# Design review: an antibody Fv against an ACT domain-containing protein

The target is an ACT domain-containing protein from a Bacillota bacterium, possibly just one domain of it: MSKTLSLQLKNDMDSLMRVLSTLRRKKFNISNVNMEKTYDTDSSKLFITIEDQLNLGINQAIKQMKKLVDVTEIKELKEEI

The starting design is an antibody Fv with a heavy and a light chain: VH: QVQLQESGPGLVAPSQSLSITCTVSGFSLTEDIMNWVRQPPGKGLEWLGMIDPGGSTSYNSALKSRLSISKDNSKSQVFLKMNSLHTDDTARYYCARIKSLEDIYWGQGTTLTVSS VL: DIVLTQSPASLSASVGETVTITCRASGNINNYLAWYQQKQGKSPQLLVYYADELLDGVPSRFSGSGSGTQYSLKINSLQPDDFGSYYCQHLYKAPLTFGGGTKLEIK

Computed backbone of the complex, before any changes:
């Protein structure tokens, strides 16, 4: 079973690396990462797909991302694109 | 307010069957995983099985042939059935709700004694 | 099935001491580990989830650590209220097995 999160963060490599480092450190099973630049150039949308067998870990992933000052918005996407 | 209450027969003879009911309130059985766990006197916790929101079940591998878990969402009840009881099945039986990794609620448990 | 081997099975310590309980999994459980405290005659109470996250309201003298197959619960500066039994459980995939438990006795 998989779930995709949509994150809003600063459009810089340091912010992306902090997100990815946290996910790696906390051992989330990531199957897809996609980053899309927004028109205003100061922010990006980051899409992360997490594999979770009992669907119990998605809330923990959201909690970890909310701790990052670089992340301004988190949404759980209902369907994979 | 989340509540879970187990009820069962208390005393059962060997070779008979057990039926325990977990009655819940404060949440919907259509959204959370429900578990059964037992604890023999003075011993550790043993996971028995679960039923997911969609009604799919999983069981303890050693006990699988004797266990059945079902639920009635409209009555807010989860059922544990165990066949061919042995004296080793004497234990306190708990139901537990798992909503998320950090939100796990246990009932008070009910004691089953298997004795001739 | 993933087996959790918990040690020690029993432990005696004085108030103010620091103790560590370990839980070893027979396969990777991706930090999907819970620690419970059980007082005699009571239901288990969640202390730590996701290996190292402390549940709100649990004293900060409790801490969880580990990853992969090796996990620990540490209790700093033991208090009289910490006496009881402790269990680990994984929530990675069914069956959701428990460790064998640790009985902590306060001298």

Residues are numbered sequentially along each chain, not by an antibody scheme. All structures and mutation effects described here come from computation, not from experiment.

The site on the target mixes charged, polar and hydrophobic surface. Helices supply Lys26, Lys63 and Lys67, along with the amides Asn59, Gln60 and Gln64. A strand supplies Asp52, and loops add Lys27, Gln53 and the hydrophobic Phe28, Leu54 and Leu56.

In the starting model, heavy Ile33, Ile98 and Leu101 gather around target Leu56, while light Leu96 rests on target Leu54. Heavy Glu102 pairs with target Lys63, and light Asp52 and Glu53 pair with target Lys26. Each mutant is built from, and compared with, the working design, meaning the best design up to that point.

## 1. Heavy S100H

Heavy Ser100, in CDR-H3, only grazes target Leu56 and Asn59. S100H is expected to leave affinity for the target about the same.

The histidine lies against target Asn59 and hydrogen-bonds to it. Heavy Glu102 also gains a hydrogen bond to that residue, and the backbone of heavy Leu101 bonds to that of target Leu56. These added contacts bring no clear benefit, and the starting design remains the working design.

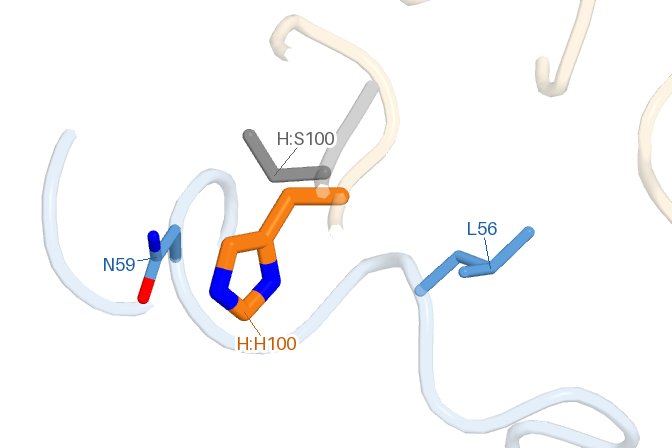
Heavy S100H, with the old side chain in gray, the new one in orange, and target Leu56 and Asn59 in blue. Only one of the repeated predictions is pictured each time, with dashes for its possible hydrogen bonds; the text goes by what most predictions agree on, which may be fewer bonds.

## 2. Light E53K

Light Glu53, in CDR-L2, forms a salt bridge with target Lys26 and hydrogen-bonds to target Gln60 and Gln64. Following E53K, the Fv is predicted to bind more weakly.

The mutant cannot be placed reliably on the target, so its contacts are unknown. Reversing the charge probably turns attraction to target Lys26 into repulsion. Glutamate stays.

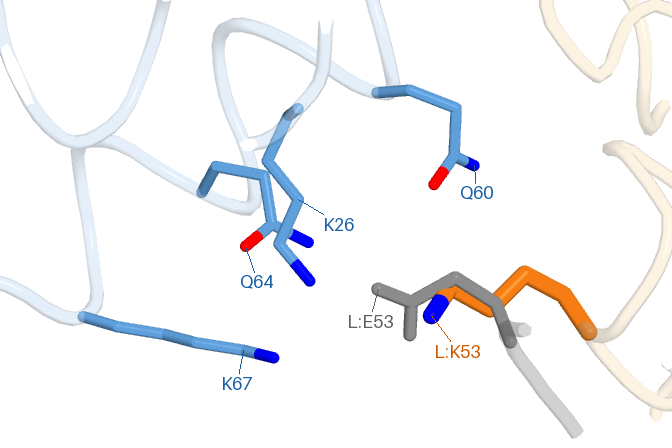
Light E53K with target Lys26, Gln60, Gln64 and Lys67.

## 3. Heavy E102D

Heavy Glu102, in CDR-H3, makes a salt bridge with target Lys63, and E102D shortens it by one methylene group. In the computational screen, this mutation is predicted to strengthen binding.

Aspartate keeps the salt bridge. Heavy Ser100 now settles against target Asn59, while light Glu53 loses its hydrogen bond to target Gln60. A shorter side chain may hold the same charge pair with less flexibility to give up. E102D enters the working design.

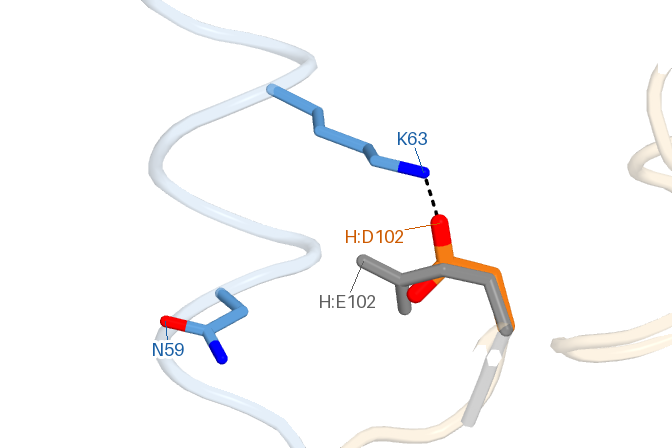
Heavy E102D with target Asn59 and Lys63.

## 4. Light K93R

Light Lys93, in CDR-L3, leans on target Gln53. Applied to the working design, K93R is predicted to be roughly neutral for binding.

Arginine makes the same contact, and its guanidinium group finds no new partner, which probably explains the lack of effect. Lysine is retained.

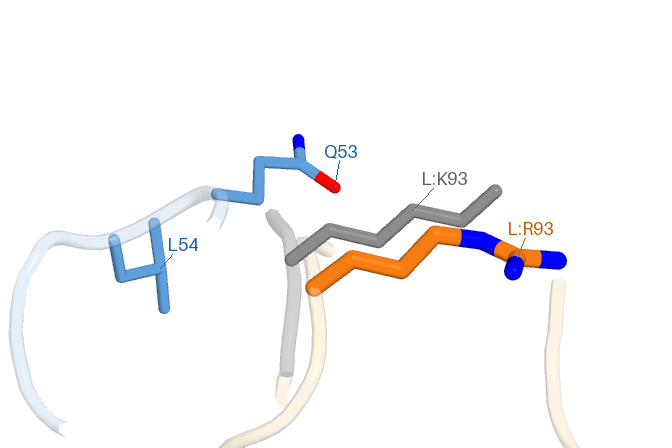
Light K93R with target Gln53 and Leu54.

## 5. Heavy S100H with Asp102 in place

In the working design, heavy Ser100 now sits against target Asn59. On this background, the S100H mutant shows improved predicted binding.

Histidine keeps that contact. Elsewhere, light Tyr49 meets target Gln60 and light Glu53 gains a salt bridge with target Lys67, although light Tyr32 no longer presses on target Asp52. Because the same mutation is neutral beside heavy Glu102, its benefit appears to depend on the aspartate, perhaps through a small change in how the Fv sits. S100H is carried forward.

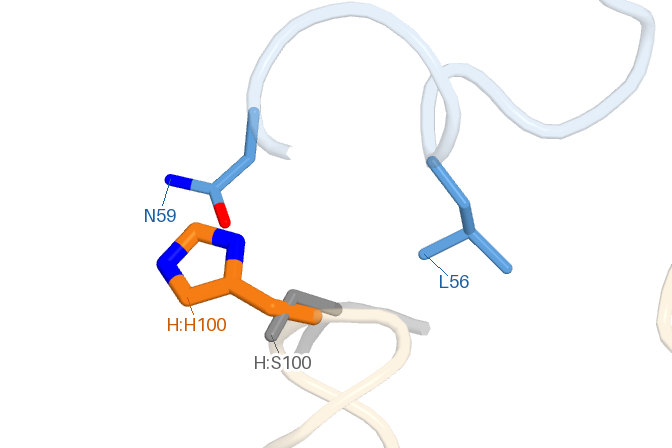
Heavy S100H with target Leu56 and Asn59.

## 6. Light N31V

Light Asn31, in CDR-L1, lies against target Lys27. Under N31V, the interface is predicted to become stronger.

Valine touches the same lysine, and neighboring light Asn30 gains a hydrogen bond to that lysine's backbone. Light Tyr32 regains its close fit with target Asp52, while light Tyr49 loses a hydrogen bond to target Lys63. A compact, branched side chain may suit the lysine's hydrocarbon stem and help position the loop. N31V joins the working design.

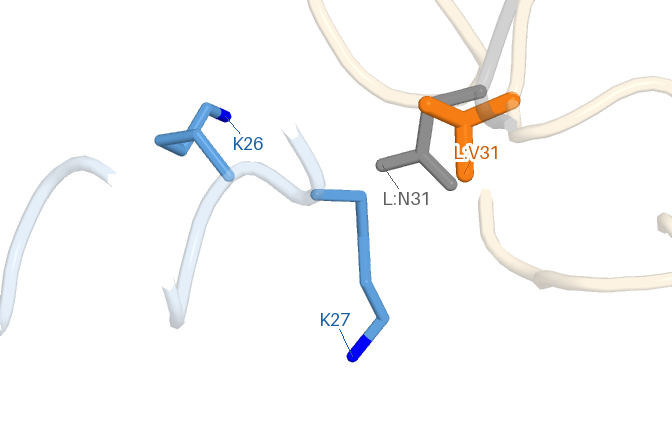
Light N31V with target Lys26 and Lys27.

## 7. Light Y50N

Light Tyr50, in CDR-L2, hydrogen-bonds to the backbone of target Lys26 and nestles among target Lys26, Phe28 and Gln60. Y50N is expected to lower affinity sharply.

Asparagine preserves the hydrogen bond but none of the ring's packing. Among other shifts, heavy His100 loses contact with target Asn59 and light Asp52 gains a salt bridge with target Lys27. The hydrogen bond alone seems unable to stand in for the aromatic surface, and tyrosine stays.

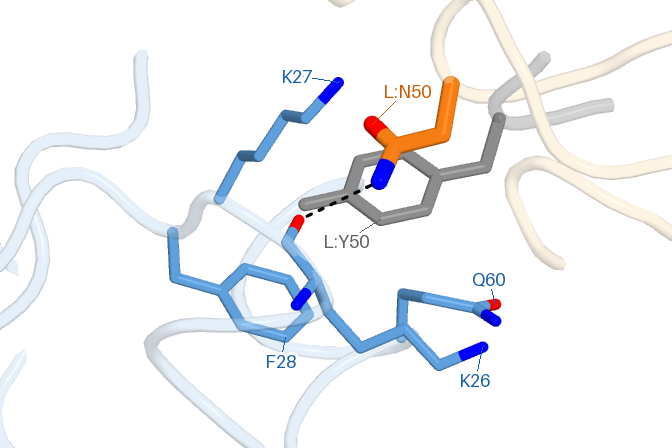
Light Y50N with target Lys26, Lys27, Phe28 and Gln60.

## 8. Light Y49E

Light Tyr49, a framework residue next to CDR-L2, rests against target Lys63. Following Y49E, the Fv is predicted to bind far more weakly.

No dependable model of the complex emerges. Although an acid near a lysine looks attractive, glutamate probably cannot replace the broad surface of the ring. The mutation is dropped.

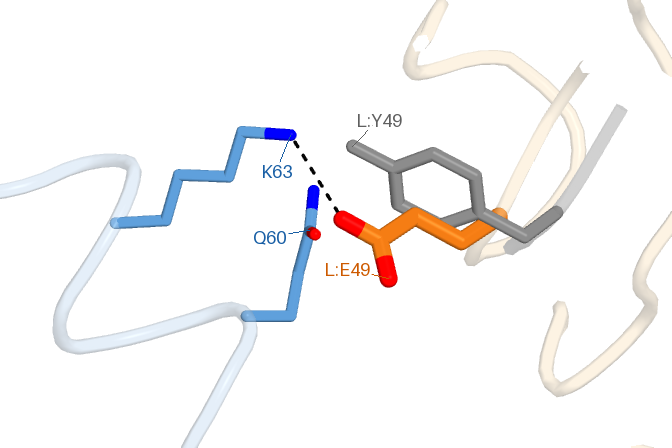
Light Y49E with target Gln60 and Lys63.

## 9. Light E53Q

Light Glu53 currently pairs with target Lys26 and hydrogen-bonds to target Gln64. The E53Q mutant, similar in shape but uncharged at this position, shows reduced predicted binding.

Glutamine only brushes target Lys26, Gln60 and Gln64. Target Lys26 also loses its salt bridge with light Asp52 and its packing with light Tyr50, and contacts gained elsewhere do not compensate. Together with E53K, this suggests that the negative charge itself matters. Glutamate is kept.

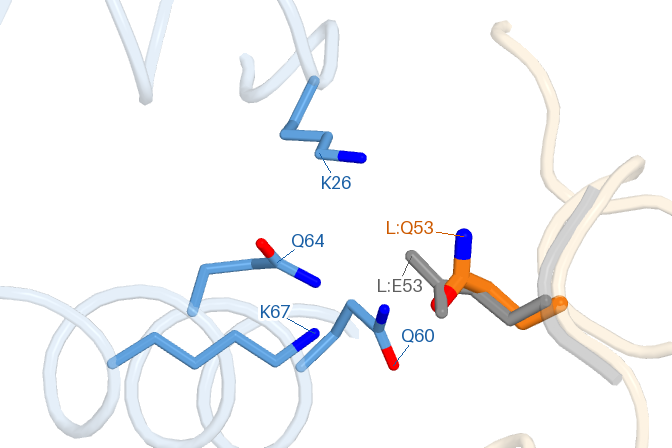
Light E53Q with target Lys26, Gln60, Gln64 and Lys67.

## 10. Light K93H

K93H puts an imidazole ring where light Lys93 touches target Gln53. The screen predicts essentially unchanged binding.

Histidine maintains the contact, as arginine does, so this position appears to need no particular shape. The working design keeps its lysine.

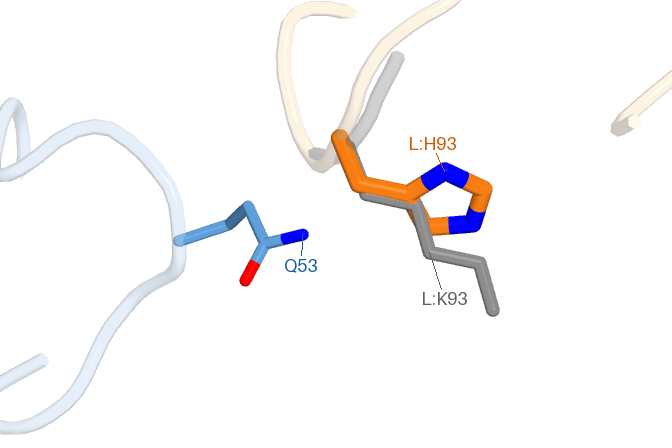
Light K93H with target Gln53.

## 11. Heavy D102E

Heavy Asp102 forms a salt bridge with target Lys63, and D102E restores the starting residue. Applied to the working design, this reversion is predicted to be detrimental to binding.

Glutamate now hydrogen-bonds to target Asn59 instead of pairing with the lysine. Heavy Leu101 gains contacts with target Leu56 and Gly57, but heavy Met50 parts from target Leu54, and light Tyr49 trades its packing against target Lys63 for a hydrogen bond. The shorter acid again seems the better fit, and it stays.

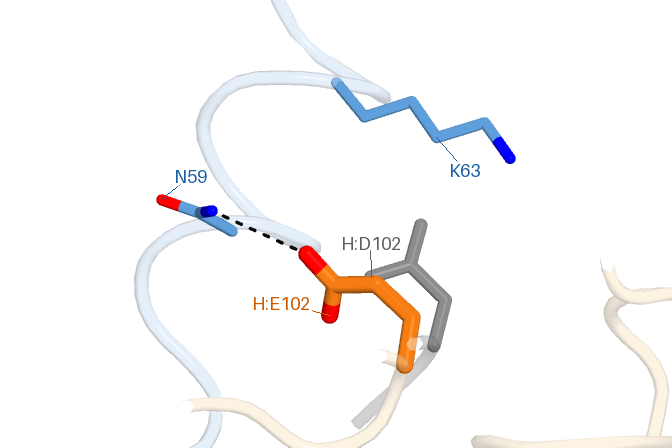
Heavy D102E with target Asn59 and Lys63.

## 12. Light Y50Q

Y50Q puts a flexible amide in place of light Tyr50, which contacts target Lys26, Phe28 and Gln60. Under this mutation, the interface is expected to become weaker.

Glutamine keeps only the contact with target Gln60 and loses the backbone hydrogen bond. The penalty is nevertheless smaller than for asparagine, which hints that reach and packing count for more here than that bond. Tyrosine is retained.

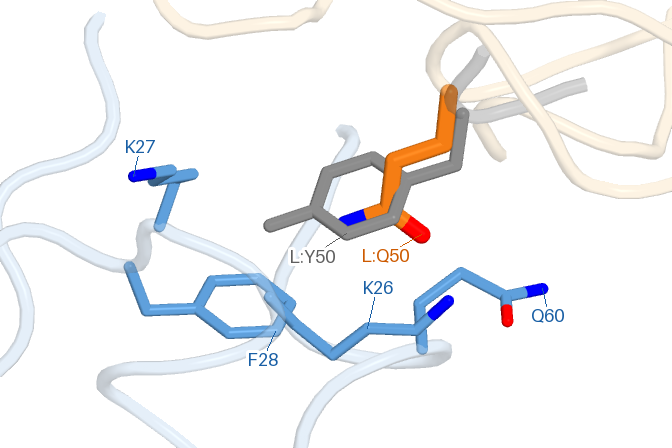
Light Y50Q with target Lys26, Lys27, Phe28 and Gln60.

## 13. Light Y32I

Light Tyr32, in CDR-L1, lies against target Asp52 and hydrogen-bonds to it. Y32I is expected to lower affinity greatly.

Isoleucine makes no lasting contact with the target, and light Asn30 loses its bond to the backbone of target Lys27. The likely cause is that isoleucine has neither the ring's reach nor a hydroxyl to offer the carboxylate. The mutation is not kept.

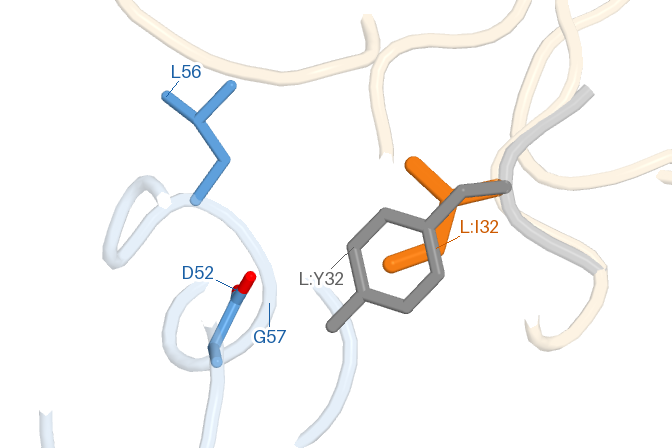
Light Y32I with target Asp52, Leu56 and Gly57.

## 14. Light Y50A

Y50A trims light Tyr50, which sits among target Lys26, Phe28 and Gln60, to a methyl group. Following this mutation, the Fv is predicted to bind much more weakly.

Alanine has no consistent contact with the target. Heavy Met50 and light Asn30 and Tyr49 lose contacts too, despite gains at heavy Leu101 and light Glu53. As with the amide replacements, the missing ring is the probable cause. The working design is unchanged.

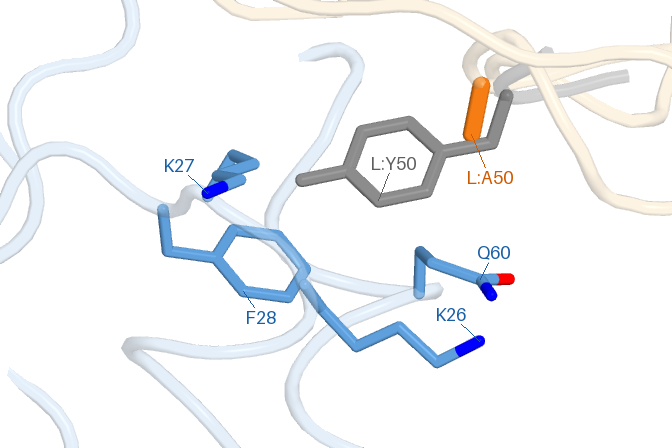
Light Y50A with target Lys26, Lys27, Phe28 and Gln60.

## 15. Light Y92K

In the working design, light Tyr92 in CDR-L3 has only glancing contact with target Gln53 and Leu54. In the screen, Y92K is predicted to leave binding about the same.

Lysine skims the same residues. Even a large change in chemistry seems to matter little when the side chain is so loosely engaged. The mutation is not adopted.

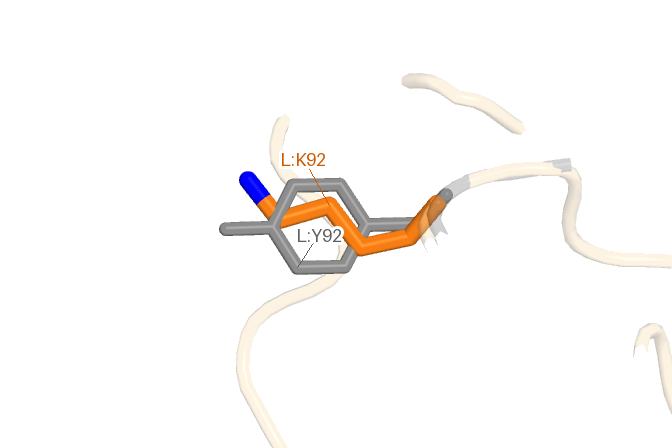
Light Y92K, with no target residue close enough to be drawn.

## 16. Light Y49L

Y49L substitutes an aliphatic side chain for light Tyr49, which lies along target Lys63. Applied to the working design, it is predicted to be highly detrimental to binding.

The mutant's position on the target is uncertain, so contacts cannot explain the result. Since both leucine and glutamate fare badly, neither hydrophobicity nor negative charge appears sufficient, and the shape of tyrosine may be what counts. Tyrosine stays.

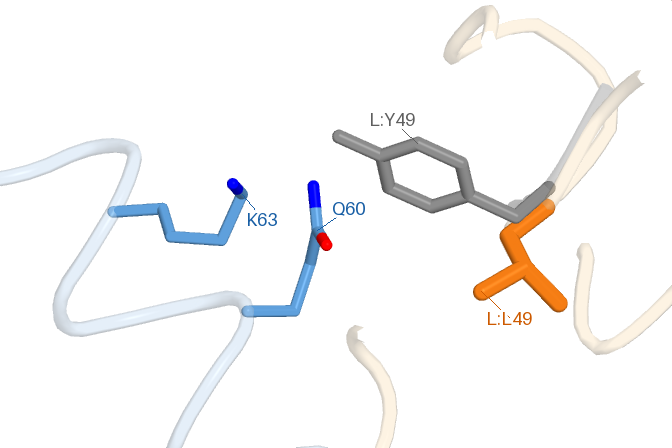
Light Y49L, laid onto the earlier design's pose, with target Gln60 and Lys63.

## 17. Heavy H100D

Heavy His100 rests on target Asn59. The H100D mutant shows greatly reduced predicted binding.

Aspartate keeps that contact, hydrogen-bonds to the same residue and adds a salt bridge with target Lys63, while light Tyr49 loses its packing against that lysine. These mostly favorable contacts do not explain the size of the loss. Possibly a second acid close to heavy Asp102 brings repulsion, or is costly to remove from water. Histidine is kept.

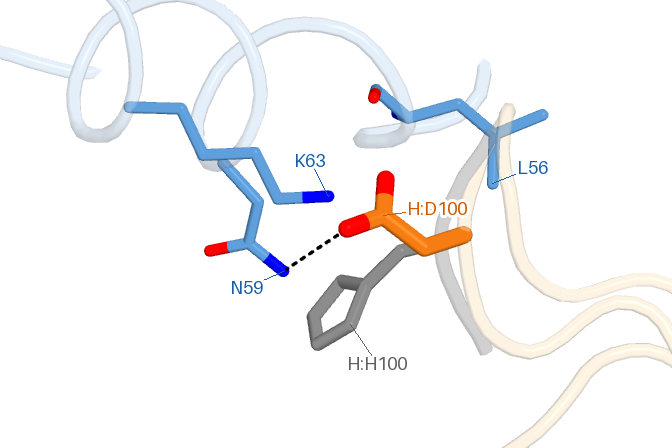
Heavy H100D with target Leu56, Asn59 and Lys63.

## 18. Light V31M

Light Val31 sits against target Lys27. Under V31M, the interface is predicted to become neither clearly stronger nor weaker.

Methionine keeps the contact, and heavy Leu101 reaches target Gln60, while heavy Met50 and light Asn30 and Tyr32 give up contacts. Nonpolar surface against the lysine may therefore matter more than valine's branching or the neighboring hydrogen bond. Valine remains.

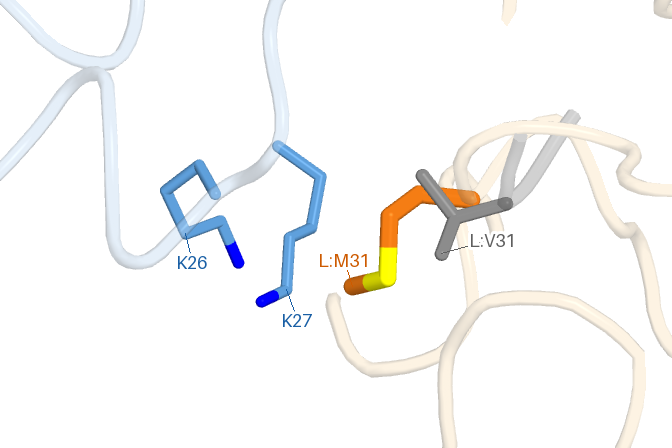
Light V31M with target Lys26 and Lys27.

## The final design

The best design overall is mutant 6, which carries heavy S100H, heavy E102D and light N31V. It is predicted to bind far better than the starting design, and its interface is modelled with confidence.

Final sequence: VH: QVQLQESGPGLVAPSQSLSITCTVSGFSLTEDIMNWVRQPPGKGLEWLGMIDPGGSTSYNSALKSRLSISKDNSKSQVFLKMNSLHTDDTARYYCARIKHLDDIYWGQGTTLTVSS VL: DIVLTQSPASLSASVGETVTITCRASGNINVYLAWYQQKQGKSPQLLVYYADELLDGVPSRFSGSGSGTQYSLKINSLQPDDFGSYYCQHLYKAPLTFGGGTKLEIK

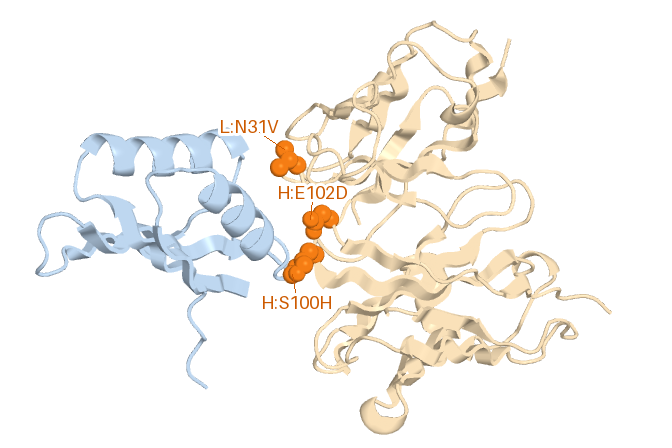
The whole final complex, with the target in pale blue, the binder in pale orange, and the side chains that differ from the start as orange spheres.

## What this target wants from a binder

The predictions favor a set of light-chain tyrosines: Tyr32 at target Asp52, Tyr49 at target Lys63, and Tyr50 among target Lys26, Phe28 and Gln60. Every replacement tried at these positions lowers predicted binding, usually by a lot, although other aromatic residues are untested.

They also favor well-placed acids facing the target's lysines. Light position 53 does best with glutamate opposite target Lys26, and heavy position 102 with aspartate opposite target Lys63. Given that aspartate, histidine is preferred at heavy position 100, against target Asn59. Light position 31 suits a nonpolar residue, valine or methionine, against target Lys27.

Heavy Ile98 and Leu101 cover target Leu56, and heavy Met50 and light Leu96 cover target Leu54, but no mutant tests their contribution. Light positions 92 and 93 tolerate the substitutions tried without gaining from them.

The predictions argue against removing the interface tyrosines at light positions 32, 49 and 50, neutralizing or reversing the charge of light Glu53, and putting aspartate at heavy position 100, even though it offers another salt bridge.